# Nanobody mutants against a FeoA-like domain

The target was a ferrous iron transporter FeoA-like domain-containing protein from Eubacteriales.

Target sequence: MVLPLSHIPPASDARIIWIASEPARREKLARQGFIPDEAVHCVCRSLRRRLFLFRVRGRLILLPRKLAGEIFAEIQR

Starting nanobody (VHH): EVQLLESGGGEVQPGGSLRLSCAASGFTISDYAMSWYRQAPGKQREWVSTINKRNILIYAESVKGRFTISRDNAKNTLYLQMSSLRAEDTAVYYCAKDDYRRRSLGSDGDFYWGQGTLVTVKP

Structure prediction before any mutation:
Amino acid sequence: MVLPLSHIPPASDARIIWIASEPARREKLARQGFIPDEAVHCVCRSLRRRLFLFRVRGRLILLPRKLAGEIFAEIQR
Amino acid sequence: EVQLLESGGGEVQPGGSLRLSCAASGFTISDYAMSWYRQAPGKQREWVSTINKRNILIYAESVKGRFTISRDNAKNTLYLQMSSLRAEDTAVYYCAKDDYRRRSLGSDGDFYWGQGTLVTVKP
Repeated sequence: MVLPLSHIPPASDARIIWIASEPARREKLARQGFIPDEAVHCVCRSLRRRLFLFRVRGRLILLPRKLAGEIFAEIQR
Repeated sequence: EVQLLESGGGEVQPGGSLRLSCAASGFTISDYAMSWYRQAPGKQREWVSTINKRNILIYAESVKGRFTISRDNAKNTLYLQMSSLRAEDTAVYYCAKDDYRRRSLGSDGDFYWGQGTLVTVKP
């Protein structure tokens, strides 16, 4: 099942399918490791779901809901 | 040479439906991710929907449940079926060859757009 990163449960692993952000944001996200086929771990999210914490390439990256909602990934198991 | 020709735009009443088409030439659409974008007057161009090479379909939140992206590989044509149209859907709609990897390698030549087709939803 493919979901935005903002909708993937905490403590879940996923594989990135597509990044729907505008070009400038795509480039920024790519430098942080958010690219198609990259593994991502959804660590946790804030109580009001405004901020989302991910692990990508061994780094912890914090994204606001808008950006997390523009990255689509498939849950792995 | 890559060419993308959008068609199917027009005027509709709120709640109406339209089907947009994008005839592609110069490449095989099934080999790439294909996207729809739109630009309303005075706004930045925004992403609407994508179908990737594995036929995974994804939609912007604002259109999910109302729009359906598809493609006919035999006709090399991308479609956007729009239903339950609202005034805020009024925009010029663009078809795009959206090859993420080629945009990373090339600069201005990796991303191809059509000329657009106007959709007007009357208030």

Every structure and effect reported here came from a computed model of the interface, not from measurement. Numbering is sequential along each chain, and residues belong to the nanobody unless marked as the target's.

The site spanned target strand residues W18 and F72, a helix carrying target R26, and nearby loops. At the start, A33, T50, I58, D98 and Y100 surrounded target W18, while Y37, D98 and Y100 engaged target R26. Each mutant was made from the best design so far, called the reference, and compared with it.

## The CDR3 loop

R101→W replaced an arginine that had no lasting contact with the target. The mutation probably improved binding, according to the prediction, and this mutant became the reference. W101 lay against target W18, I19, R26, A30, I35 and P36 and hydrogen-bonded to the backbone of target I19. The pose shifted: Y100 left target W18, I35 and P36, and Y37 gained a hydrogen bond to the backbone of target A20. The indole seemed to suit this largely nonpolar patch, offering both a broad surface and an NH donor.

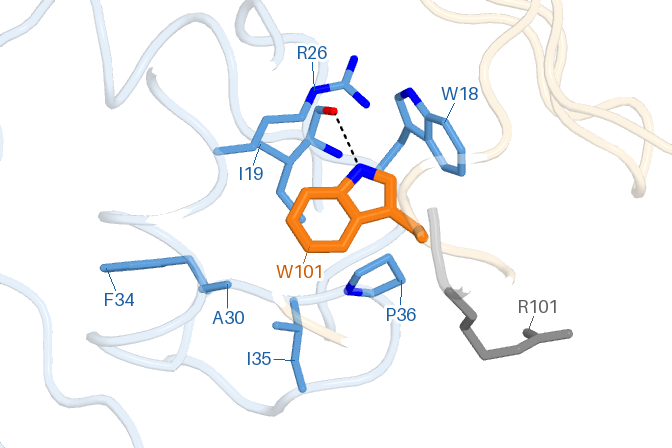
R101→W, with the old side chain in gray, the new one in orange, and target W18, I19, R26, A30, F34, I35 and P36 in blue. These views use one predicted model apiece and draw its polar contacts as dashes; only those that persist from model to model count as bonds in the text.

D108→I changed another residue with no consistent target partner. Introduced into the reference, it produced no net change in predicted binding and was not kept. I108 also stayed clear of the target, which likely explained the indifference, although I56 picked up a contact with target V2.

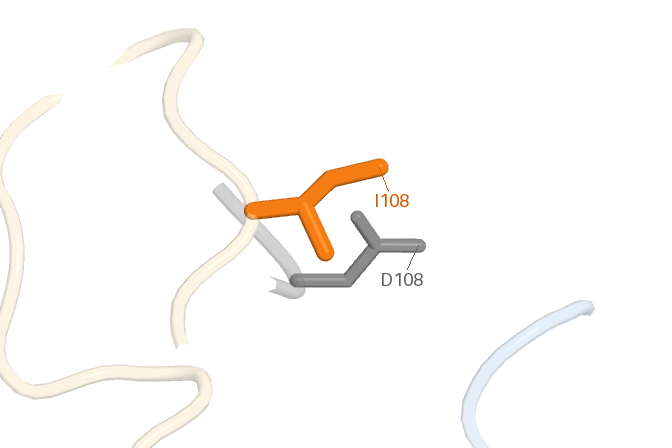
D108→I, with the old binder laid onto the new pose and no target residue near enough to draw.

## CDR1 and CDR2 against the target strands

I58→L altered a CDR2 residue resting on target W18 and F72. As I read the prediction, it was a gain for binding, and it was carried forward. L58 touched the same two rings, and framework E46 gained a salt bridge with target K66. Leucine's different branching may have let the nanobody settle more comfortably.

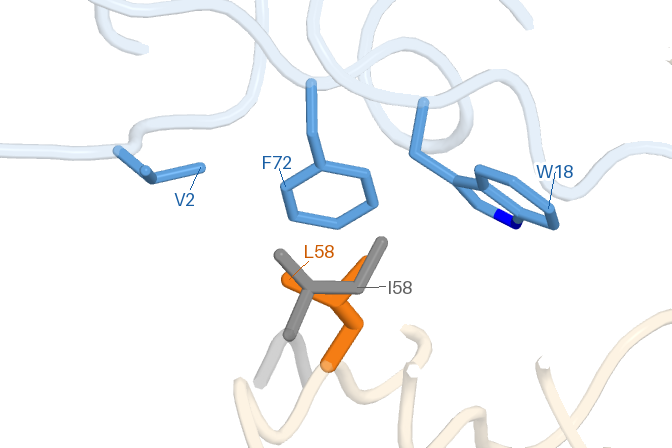
I58→L beside target V2, W18 and F72.

A33→P changed the CDR1 alanine that touched target W18. It probably impaired binding, going by the model, and A33 stayed. P33 still met that tryptophan, but framework E61 lost its salt bridge with target R65. Proline's rigid backbone may have disturbed the seating of the interface.

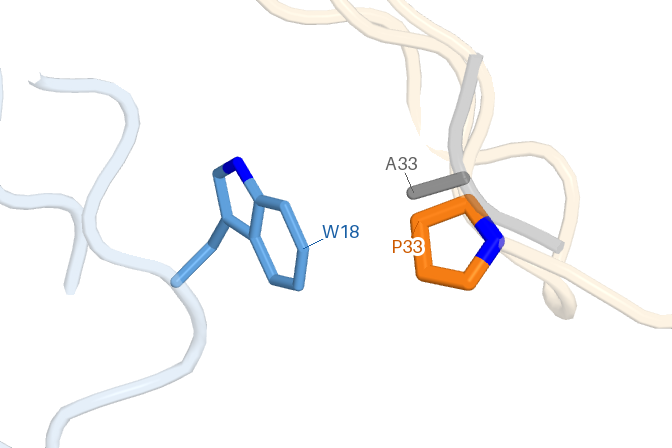
A33→P beside target W18.

T50→I replaced a CDR2 threonine that also lay against target W18. In the reference background it produced a large loss in predicted binding and was dropped. The mutant could not be placed reliably on the target, so no contacts explained the result. Possibly the position had no room for a larger side chain, or needed the hydroxyl.

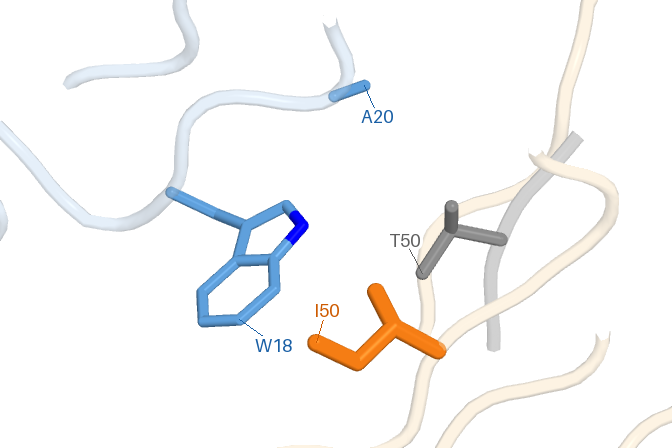
T50→I with target W18 and A20.

## CDR3 along the target helix

Y100→W replaced a tyrosine that leaned on target P23 and R26 and hydrogen-bonded to target E27. I read the computed result as a loss for binding, and Y100 remained. W100 touched target R26 and E27 without that hydrogen bond. The E46 and E61 salt bridges disappeared, as did the bond from W101 to target I19. The larger ring may have pushed its neighbor and the framework out of register.

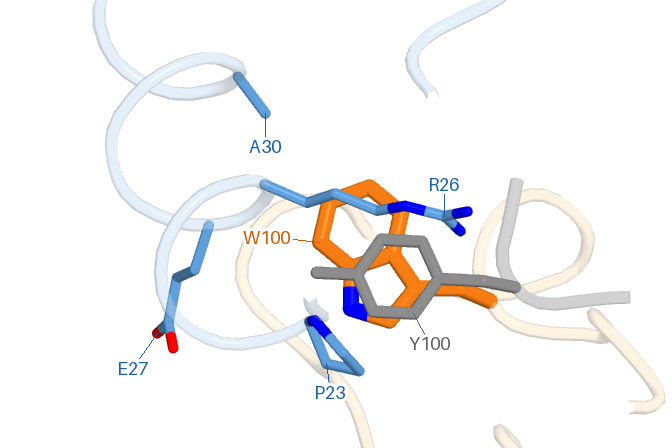
Y100→W near target P23, R26, E27 and A30.

D98→F changed an aspartate that contacted target W18 and formed a salt bridge with target R26. By the prediction it probably weakened binding, so it was set aside. F98 met target W18 and P36 in a shifted pose. W47 gained packing and T50 a hydrogen bond with target W18, and R54 paired with target E74. However, Y37 lost target A20 and E22, and E46 lost target K66. The new contacts apparently fell short of repaying these losses and the missing charge pair at target R26.

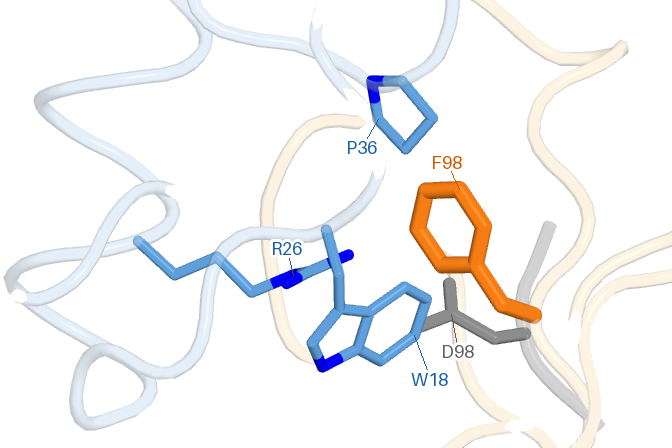
D98→F near target W18, R26 and P36, with the old binder laid onto the new pose.

W101→Y exchanged the indole that spanned the patch from target W18 to P36. Introduced into the reference, it produced a large drop in modelled binding and was not kept. Y101 retained target W18, I19, R26 and P36, but missed target A30 and I35 and the backbone hydrogen bond. An aromatic ring alone seemed insufficient here.

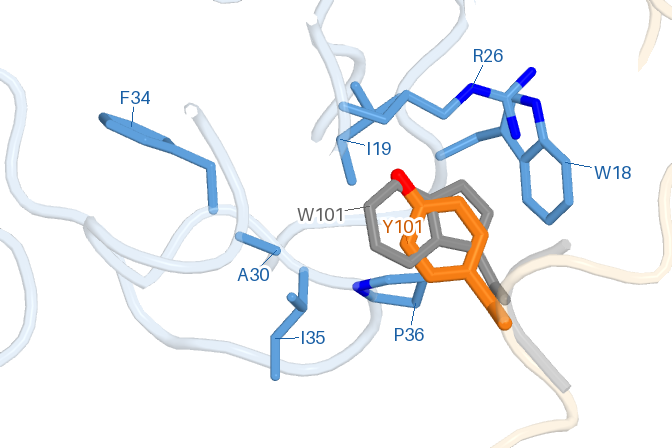
W101→Y among target W18, I19, R26, A30, F34, I35 and P36.

## The CDR2 edge and the CDR3 contacts

I56→L altered a CDR2 residue that held no steady contact in the reference. The way I saw it, this was a predicted gain for binding, and the mutant became the reference. L56 reached target V2, suggesting that moving the branch farther from the backbone secured a hydrophobic contact at the edge of the site.

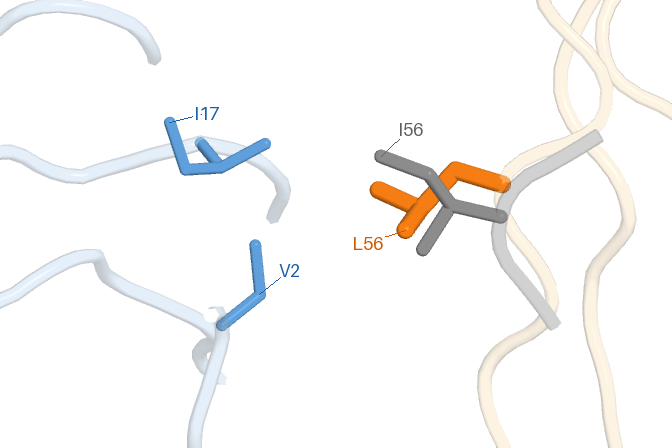
I56→L beside target V2 and I17.

Y100→K removed the ring lying on target P23 and R26. It probably impaired binding severely, judging by the model, and was discarded. K100 found no stable partner, and W101 lost target A30 and I35. A flexible positive side chain was likely a poor neighbor for target R26 and a poor support for W101.

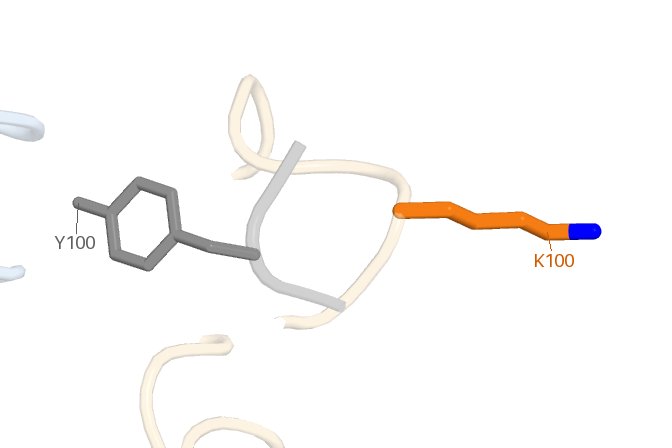
Y100→K, with the old binder laid onto the new pose and no target residue close enough to show.

D98→T replaced the aspartate that touched target W18 and paired with target R26. Placed in the reference, it produced a large loss in computed binding, and D98 stayed. T98 kept only target W18. The hydrogen bonds from Y37 to target R26 and from W101 to target I19 vanished, Y100 traded target P23 for W18, and F111 met target R26. Together with D98→F, this suggested that the carboxylate helped organize the surrounding interface.

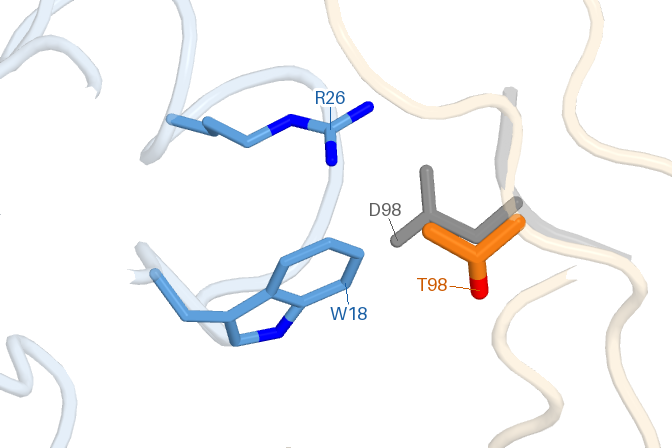
D98→T beside target W18 and R26.

W101→D put a small acid in place of the indole that covered the nonpolar patch and bonded to target I19. I took the prediction as a loss for binding, and W101 was retained. D101 touched only target W18, and Y37 lost its bond to target R26. Y100 moved from target P23 onto target W18, I19 and P36. That partial refilling may explain why the loss was milder than with tyrosine at 101.

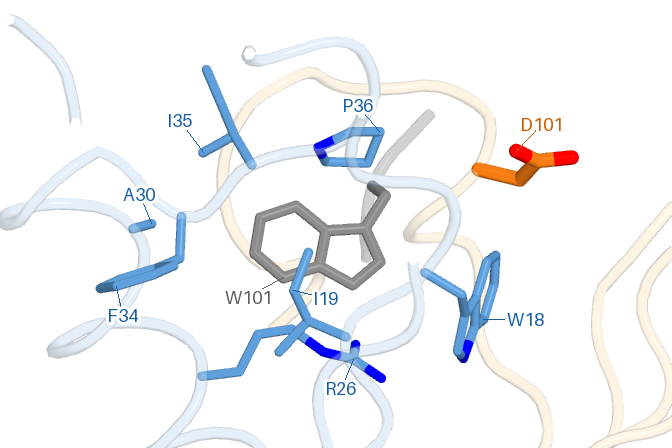
W101→D among target W18, I19, R26, A30, F34, I35 and P36.

Y100→L swapped the ring against target P23 and R26 for an aliphatic side chain. It probably weakened binding, as modelled, and was not carried forward. L100 kept both partners, but W101 lost target A30. Across the substitutions at 100, retaining some packing seemed to limit the damage, while tyrosine's shape best supported W101.

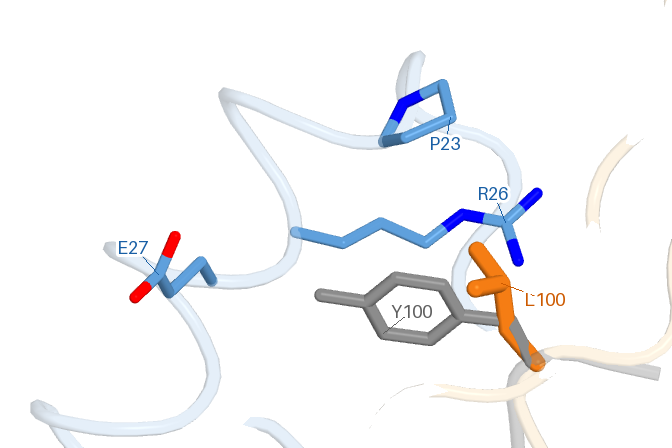
Y100→L near target P23, R26 and E27.

F111→V shrank a CDR3 residue touching target P23. Introduced into the reference, it left predicted binding about the same, so F111 remained. V111 still met target P23, which Y37 gained and Y100 lost, and R45 formed a salt bridge with target E22. Either the ring mattered little or these rearrangements offset its removal.

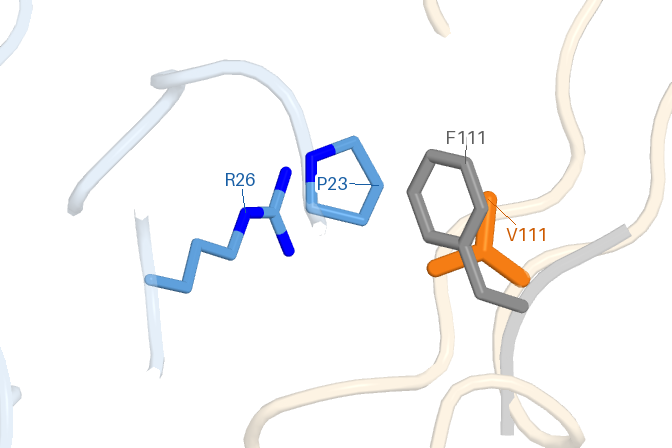
F111→V beside target P23 and R26.

W101→T shortened the side chain that lay across target W18, I19, R26, A30, I35 and P36. To my eye this was a large predicted loss for binding, and it was dropped. T101 made no lasting contact, Y37 lost its bond to target R26, and Y100 left target P23. Threonine was presumably too short for the patch, and this time Y100 did not fill in.

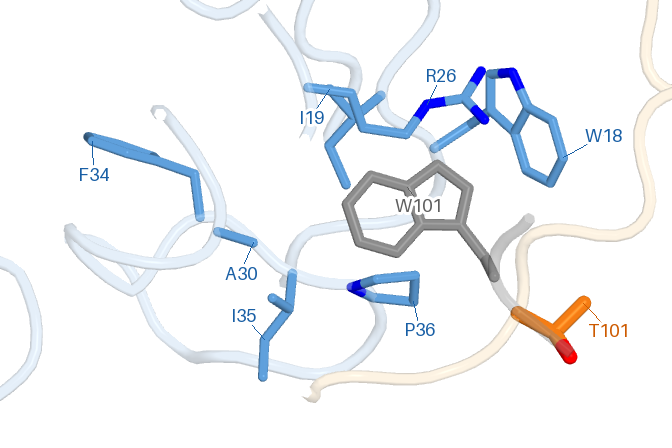
W101→T among target W18, I19, R26, A30, F34, I35 and P36.

N52→P changed a CDR2 asparagine with no regular target contact. The prediction indicated that it probably improved binding, and it was kept. P52 rested against target W18. Its ring added nonpolar surface there and may also have steadied the loop.

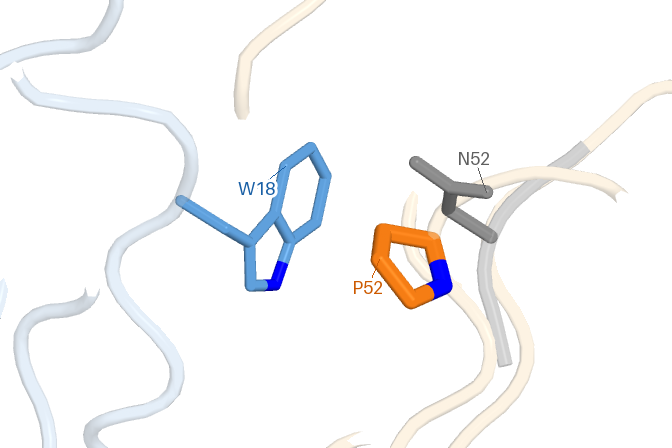
N52→P beside target W18.

## The whole interface

The best design combined R101→W, I58→L, I56→L and N52→P, and its predicted binding was far better than that of the start.

Best sequence: EVQLLESGGGEVQPGGSLRLSCAASGFTISDYAMSWYRQAPGKQREWVSTIPKRNLLLYAESVKGRFTISRDNAKNTLYLQMSSLRAEDTAVYYCAKDDYWRRSLGSDGDFYWGQGTLVTVKP

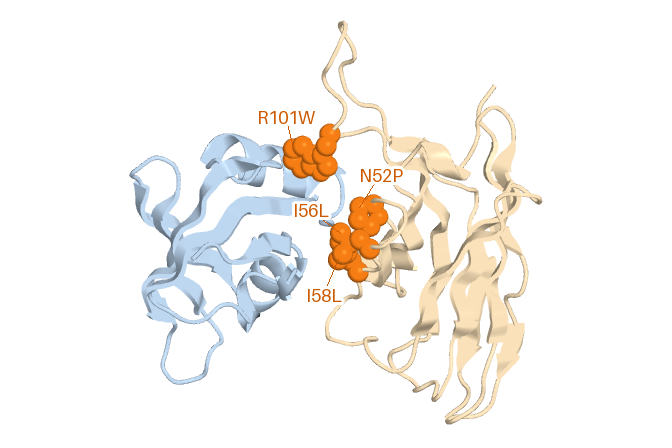
The final complex, with the target in pale blue, the nanobody in pale orange and the side chains that differ from the start as orange spheres.

The predictions favored a CDR3 with three specific side chains: tryptophan at 101 to cover the nonpolar patch and bond to the backbone of target I19, aspartate at 98 to pair with target R26, and tyrosine at 100 against target P23, R26 and E27. Around target W18 they favored compact residues, A33, T50 and P52, with leucines at 56 and 58 reaching target V2 and F72, respectively. The framework, left unmutated, added Y37 at target A20 and R26, W47 at target F72, and salt bridges from E46 and E61 to target K66 and R65.

The predictions weighed most heavily against isoleucine at 50, threonine at 98, lysine at 100, and tyrosine or threonine at 101. They also disfavored proline at 33 and every other replacement tried for D98, Y100 or W101, whereas the mutations at 108 and 111 were tolerated. Overall they favored closely fitted shapes and a preserved charge pair at target R26 over added bulk or hydrophobicity alone.